Biochemist: Which surface does this nanobody cover? Its target is a lysozyme inhibitor LprI-like N-terminal domain-containing protein from Alphaproteobacteria.

The target sequence is: MKRLALIALLPVAAFADPSTECSIGLGSQVEIADCVAETEEKANAAMEIMLGFARSSAQELDEITGREVALPALEASQTAWQTYRDAQCDSVGAGFGGGSGTGIAIRSCRVELTRARTKEIEDQIN

The starting nanobody is: EVQLVESGGGLVQPGGSLRLSCAASGFTISDDLMSWVRQAPGKGLEWIGRINKKGNLLYNPSLESLVTISRDNSKNTLYLQMNSLRAEDTATYYCARFGDDEDYTGAYPLYWGQGTTVTVSS

The two are predicted to dock like this:
Amino acid sequence: MKRLALIALLPVAAFADPSTECSIGLGSQVEIADCVAETEEKANAAMEIMLGFARSSAQELDEITGREVALPALEASQTAWQTYRDAQCDSVGAGFGGGSGTGIAIRSCRVELTRARTKEIEDQIN
Amino acid sequence: EVQLVESGGGLVQPGGSLRLSCAASGFTISDDLMSWVRQAPGKGLEWIGRINKKGNLLYNPSLESLVTISRDNSKNTLYLQMNSLRAEDTATYYCARFGDDEDYTGAYPLYWGQGTTVTVSS
């Protein structure tokens, strides 16, 4: 599978990095930072919506089986994931040594991991 | 490019019905998980339900008796039928796509429409 940004006919570019997404058509670090912050807010909202579906599915399974197992396991996995995301993105930000772009890097990391988590959760639902 | 355009909102009296539409372009709606969500004024997002790639439905239990999600693949359109509307159903209603980007190596893109506003008022 090949990756093609600014693809022929200007098709959808792959969004491997939110700071890259936000750099298209924006010229300043302030504009890019605002765009990345808004992108993070949307990624969090999407994940929360997908969690709603997953919680309902897990609750239904627990009712069918008569065991309180699926919903608590989902909640524990989400808590562990959030702890990991925060630590990983802090590590990414530390790699900037306090220089300019640290905030954008941290938020971009959070967007990438949150989008990936949303897909993981979707893959678990029927 | 991917676009989702919601329509069918408006003013309706309590007890009324509405059918909302979401016209999709740039992708085939049967290839992705599609959902309806809503946001009442001053409140957070509330999921309504979704139809997955296989056509299986899952609804928010609190709304399941009031709503029906369907799709018409020949028109590439998702629908939300709402019945017995109440004032608390006043919200902006959004169509959402949860699908894979073919060029994805680490992102999971999500697309939203601009929404269509439903006002339930006597």

Structural biologist: It covers a mostly helical face, where the target's hydrophobic Ala46, Ile49, Met50 and Phe53 lie beside a polar stretch bearing Arg115, Thr118, Lys119 and Glu122. Numbering is sequential along each chain, without an antibody scheme. Every structure and effect on binding here is a computational prediction, not a measurement.

Biochemist: The nanobody's Ala107, in CDR3, only grazes target Arg115. Is binding preserved in the Ala107Ile variant?

Structural biologist: No, it's predicted to be reduced. The variant has no reliable placement on the target, so crowding by the branched side chain is only a guess. The parent sequence, meaning the best design so far, stays as it is.

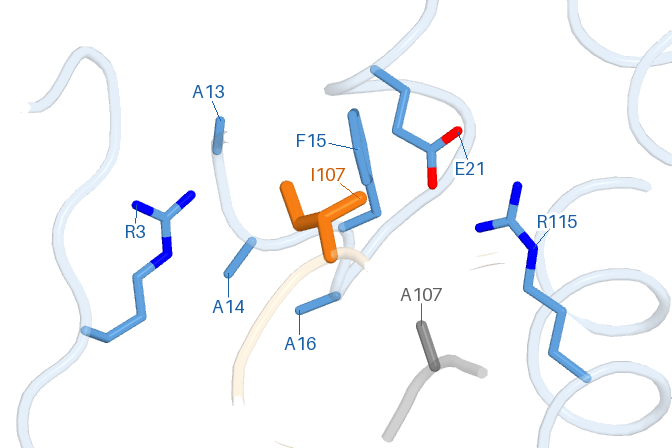
Ala107Ile is laid onto the parent pose, with the old side chain gray, the new one orange and target residues, including Glu21 and Arg115, blue. In every panel, a dashed line is a polar contact in that particular model; the text follows the consensus of the predictions, so the two can differ.

Biochemist: Arg50 in CDR2 rests against target Phe53 and hydrogen-bonds to the backbone of target Asn126. I only have budget for variants that improve binding. Does Arg50Asn qualify?

Structural biologist: It doesn't; predicted binding goes down. The new contacts are uncertain, but asparagine probably lacks the reach to serve both partners.

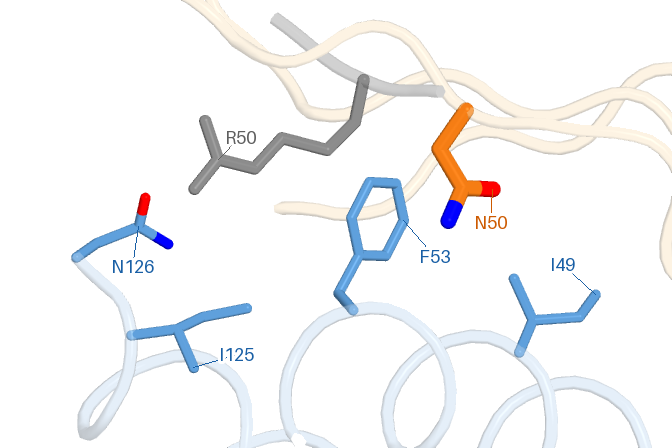
Arg50Asn is shown with target Ile49, Phe53, Ile125 and Asn126.

Biochemist: Assume Arg50Leu and Tyr108Glu are introduced together. Is binding predicted to drop?

Structural biologist: They replace that same arginine and a CDR3 tyrosine lying against target Arg115, Thr118 and Lys119. Yes, it's predicted to drop. Glutamate might seem suited to those basic neighbors, but no dependable pose emerges, and I can't divide the blame between the changes.

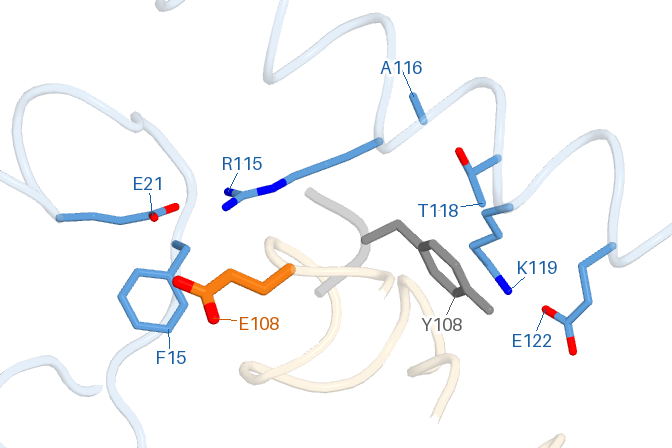
Tyr108Glu is overlaid on the parent pose near target Arg115, Thr118, Lys119 and Glu122.

Biochemist: Say whether Tyr108Gln alone, at that same polar stretch, raises binding.

Structural biologist: It doesn't; it lowers predicted binding. The geometry is unresolved, though I suspect the ring gives the long stems of the target's arginine and lysine a broad surface that glutamine can't supply.

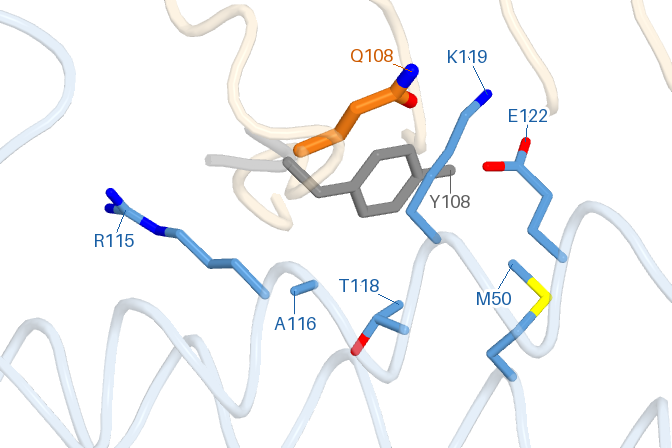
Tyr108Gln appears beside target Met50, Arg115, Thr118, Lys119 and Glu122.

Biochemist: Leu58 in CDR2 also leans on target Phe53. Is binding preserved with Leu58Lys?

Structural biologist: No, it's predicted to weaken, and the complex is too uncertain to read. A charge may be costly beside that aromatic ring, where it would be partly shielded from water.

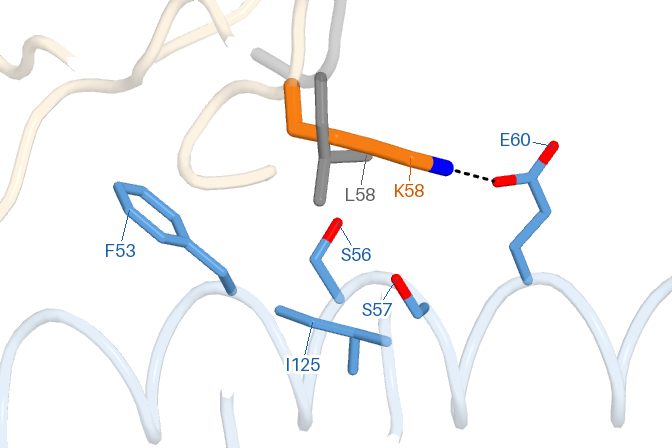
Leu58Lys is shown near target Phe53, Ser56, Ser57 and Glu60.

Biochemist: Thr105 in CDR3 just brushes target Ala16. Does Thr105Gly earn a place in my budget?

Structural biologist: It does; predicted binding goes up, and Gly105 enters the parent sequence. Glycine makes no lasting contact with the target, so contacts don't explain the gain. It may let the loop adopt a shape that threonine resists.

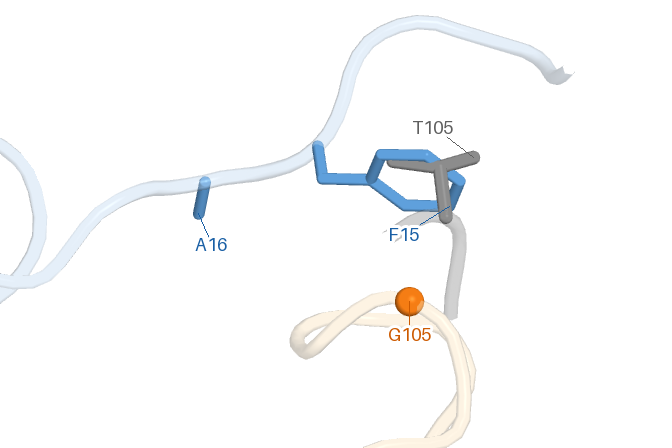
Thr105Gly is shown with target Phe15 and Ala16.

Biochemist: Suppose we add Asp100Leu and Tyr104Phe, both in CDR3. Is binding predicted to drop?

Structural biologist: Asp100, which forms a salt bridge with target Lys119 in the starting design, now only skims it, while Tyr104 sits against target Glu21. Yes, it's predicted to drop sharply, leaving no trustworthy pose. Both changes remove polar groups that may support the loop, but either could be responsible.

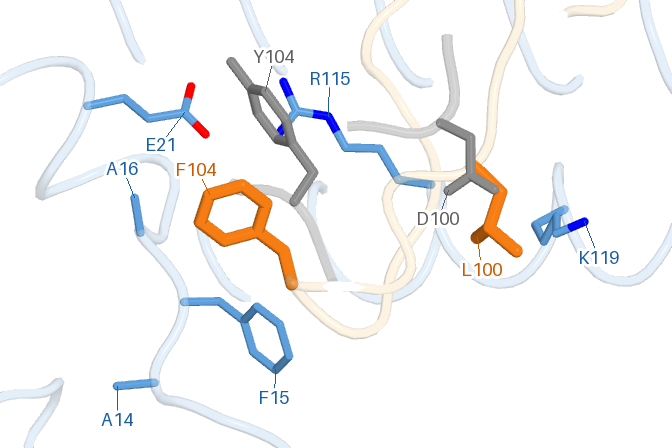
Asp100Leu and Tyr104Phe are laid onto the parent pose near target Glu21, Arg115 and Lys119.

Biochemist: The nanobody's Arg50 still meets target Phe53 and the Asn126 backbone. Say whether Arg50His raises binding.

Structural biologist: It doesn't; it lowers it greatly in the prediction, and the binding mode is unclear. Histidine could in principle stack on phenylalanine, but it is shorter than arginine and mostly neutral, so reach or charge may be what's missing.

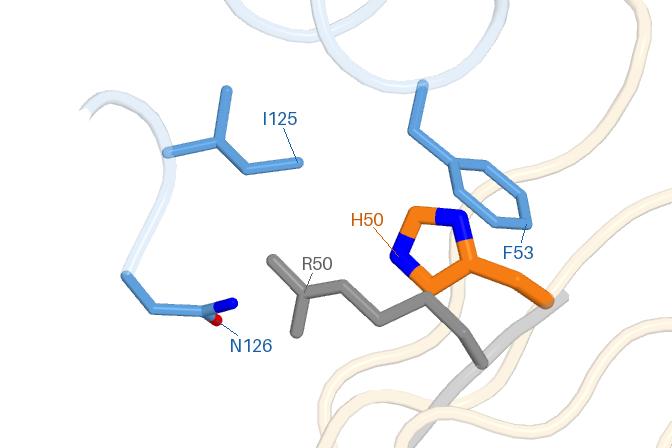
Arg50His appears with target Phe53, Ile125 and Asn126.

Biochemist: Is binding preserved when Leu58Gln replaces the leucine against target Phe53?

Structural biologist: Preserved and improved, by prediction, so Gln58 is carried forward. It keeps the Phe53 packing and adds hydrogen bonds to that residue's backbone and to target Ser57. A neutral amide plausibly suits this border between hydrophobic and polar surface.

Other contacts move too. The nanobody's Leu33 trades target Glu122 for Phe53, and its Trp112 reaches target Ala45. Its Pro61 leaves target Ser56, and its Arg50 loses the bond to Asn126.

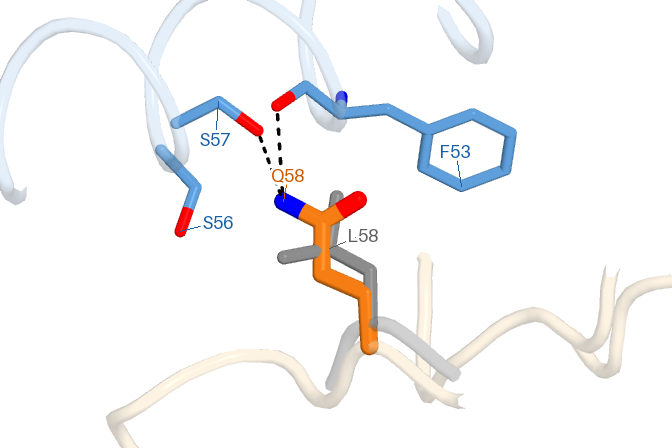
Leu58Gln is shown with target Phe53, Ser56 and Ser57.

Biochemist: Leu33 in CDR1 now nestles against target Met50 and Phe53. If I pay only for improvements, does Leu33Tyr qualify?

Structural biologist: It doesn't; computed binding falls a long way. There is no credible pose to inspect, but the larger ring and its hydroxyl may not fit where leucine does.

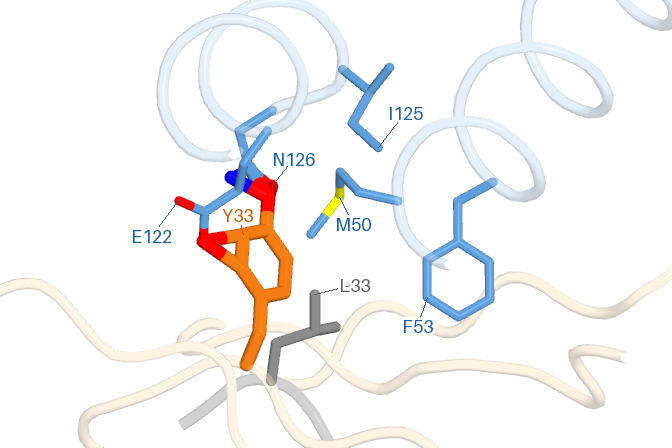
Leu33Tyr appears among target Met50, Phe53, Glu122, Ile125 and Asn126.

Biochemist: Pro109 in CDR3 has no consistent target contact. Assume Pro109Arg is introduced. Is binding predicted to drop?

Structural biologist: No, it's predicted to rise, and Arg109 joins the parent sequence. It forms a salt bridge with target Glu21 and lies along target Arg115 despite their like charges. The added contact probably outweighs the repulsion. Elsewhere, the nanobody's Leu33 regains target Glu122, its Arg50 the bond to Asn126, and its Asp100 the bridge to Lys119.

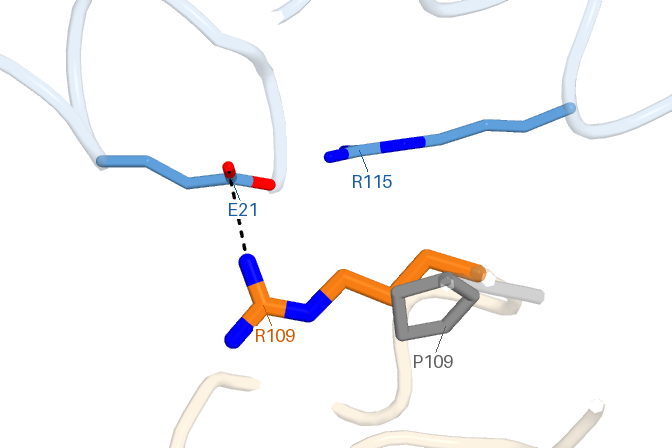
Pro109Arg is shown with target Glu21 and Arg115.

Biochemist: In CDR3, Tyr104 now touches target Ile24, and Leu110 touches target Ala46. Say whether Tyr104His with Leu110Met raises binding.

Structural biologist: It does in the prediction, and both are kept. His104 holds no steady contact, while Met110 spans target Ala46 and Ile49. Flexible methionine may fill that hydrophobic patch better, though neither change can be credited alone. The gain comes despite losing the salt bridges to target Glu21 and Lys119, along with a contact between the nanobody's Phe98 and target Phe53.

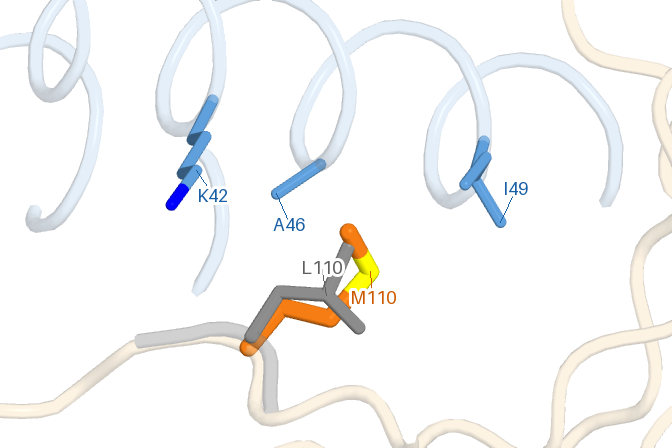
Leu110Met appears beside target Lys42, Ala46 and Ile49.

Biochemist: Is binding preserved in a variant with Leu33Pro and Ala107Ser?

Structural biologist: The nanobody's Leu33 contacts target Phe53 and Glu122, while its Ala107 has no regular partner. No, predicted binding is reduced. Pro33 loses Phe53 and scarcely reaches Glu122, and Ser107 grazes target Arg115. New contacts elsewhere, including a salt bridge from Arg50 to target Glu122, don't compensate. Lost leucine packing is a plausible cause, but the serine may contribute.

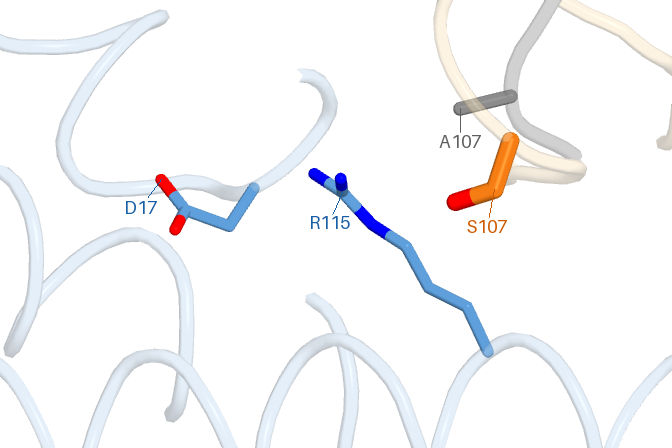
Ala107Ser is shown with target Asp17 and Arg115.

Biochemist: The nanobody's Met110 covers target Ala46 and Ile49. Does Met110Phe qualify for my budget?

Structural biologist: It doesn't; expected binding goes down. Phenylalanine touches the same residues, and the bridge from Asp100 to target Lys119 returns, so the contacts don't account for the loss. Perhaps a rigid ring fits the helix less comfortably.

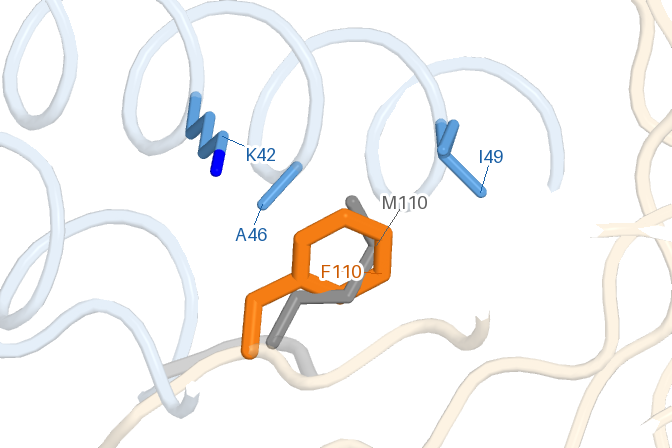
Met110Phe is shown near target Lys42, Ala46 and Ile49, with the parent laid onto the new pose.

Biochemist: The nanobody's Gln58 lies against target Phe53 and hydrogen-bonds to its backbone and to Ser57. With Gln58Met, is binding predicted to drop?

Structural biologist: No, it's predicted to stay about level, so the parent sequence keeps glutamine. Methionine rests on both target residues, and the nanobody's Leu33 picks up target Met50. Packing can apparently stand in for those hydrogen bonds.

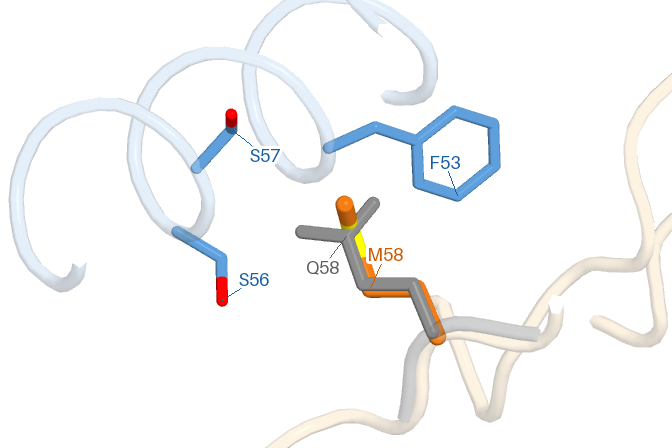
Gln58Met appears with target Phe53, Ser56 and Ser57.

Biochemist: Take that same glutamine and CDR3's Asp103, which has no persistent target contact. Say whether Gln58Asp with Asp103Ser raises binding.

Structural biologist: It doesn't; predicted binding is far lower. Asp58 hardly meets target Phe53, and Ser103 finds no stable partner. The nanobody's Trp47 loses target Ser56 and its Arg50 loses the Asn126 bond, although its Arg109 regains Glu21. As with lysine, charge at position 58 may be unwelcome, but this pair doesn't isolate that effect.

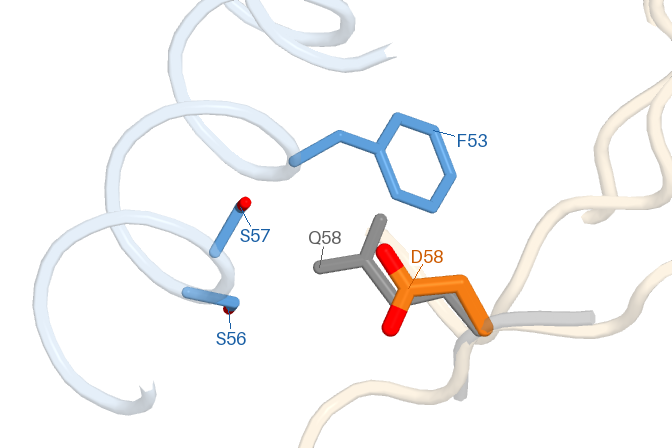
Gln58Asp is shown with target Phe53, Ser56 and Ser57.

Biochemist: Is binding preserved with Gln58Phe and Arg109Lys, replacing the glutamine at target Phe53 and Ser57 and the arginine alongside target Arg115?

Structural biologist: Yes, essentially preserved in the prediction, and the parent sequence stands. Phe58 contacts target Asn126 instead, while Lys109 keeps both the packing and the like-charge pairing at Arg115. Added contacts, such as the nanobody's Phe98 with target Phe53, may offset the lost hydrogen bonds.

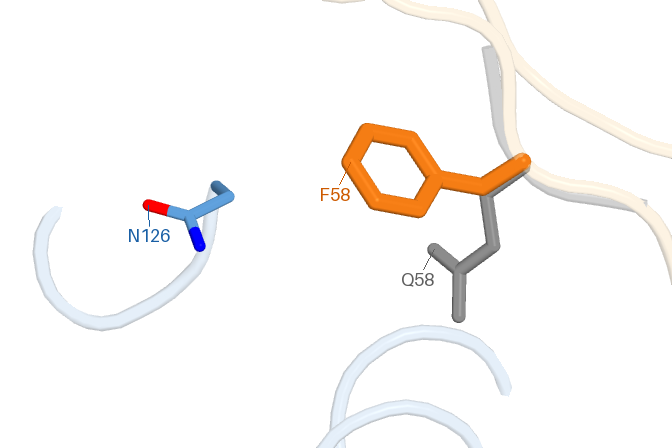
Gln58Phe appears beside target Asn126, with the parent laid onto the new pose.

Biochemist: In the parent sequence, Arg50 retains target Phe53 and the Asn126 backbone bond. Does Arg50Ser qualify as an improvement?

Structural biologist: It doesn't; predicted binding drops steeply. Serine still touches Phe53, but the hydrogen bond goes and the nanobody shifts. In its framework, Val37 and Trp47 lose target Ile49 and Gly52 respectively, while Leu45 meets target Glu41. That suggests the long arginine helps set the orientation of the whole nanobody.

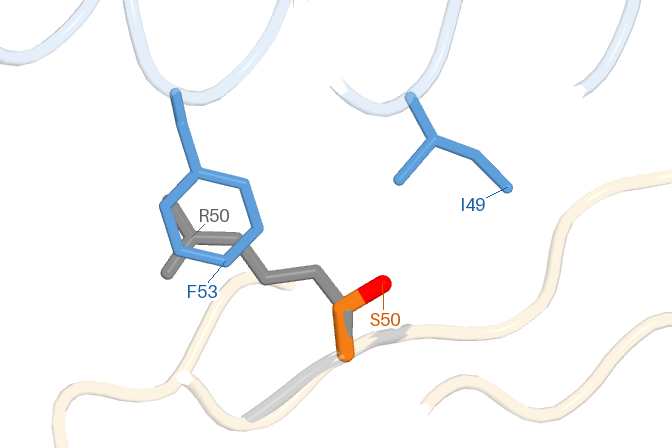
Arg50Ser is shown near target Ile49 and Phe53, with the parent laid onto the new pose.

Biochemist: Which design ranks best overall?

Structural biologist: The one carrying Leu58Gln, Tyr104His, Thr105Gly, Pro109Arg and Leu110Met. Its predicted binding is far better than that of the start, and its interface is modelled with confidence.

Its sequence is: EVQLVESGGGLVQPGGSLRLSCAASGFTISDDLMSWVRQAPGKGLEWIGRINKKGNLQYNPSLESLVTISRDNSKNTLYLQMNSLRAEDTATYYCARFGDDEDHGGAYRMYWGQGTTVTVSS

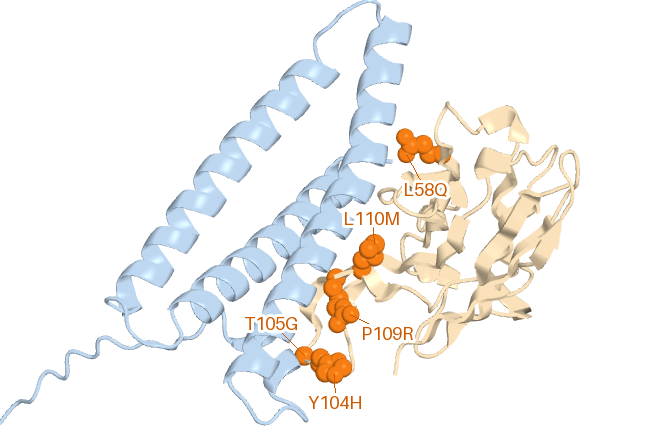
The whole final complex has the target in pale blue and the nanobody in pale orange, with side chains that differ from the start as orange spheres.

Biochemist: So what does this target want from a binder?

Structural biologist: The predictions favor hydrophobic cover for the target helix from Ala46 to Phe53, supplied by the nanobody's Leu33, Val37, Trp47, Phe98 and Met110. They favor a long arginine at position 50 reaching target Asn126, and an uncharged residue at 58, where glutamine and methionine do about equally well. Against the target's stretch from Arg115 to Glu122, they favor tyrosine at 108 and a long basic side chain at 109, with glycine at 105 in the same loop.

They argue against shortening Arg50, putting a charge at 58, removing the ring at 108, or placing tyrosine at 33, isoleucine at 107 or phenylalanine at 110. Salt bridges appear in better and worse variants alike, so a snug fit looks like the safer guide to predicted binding.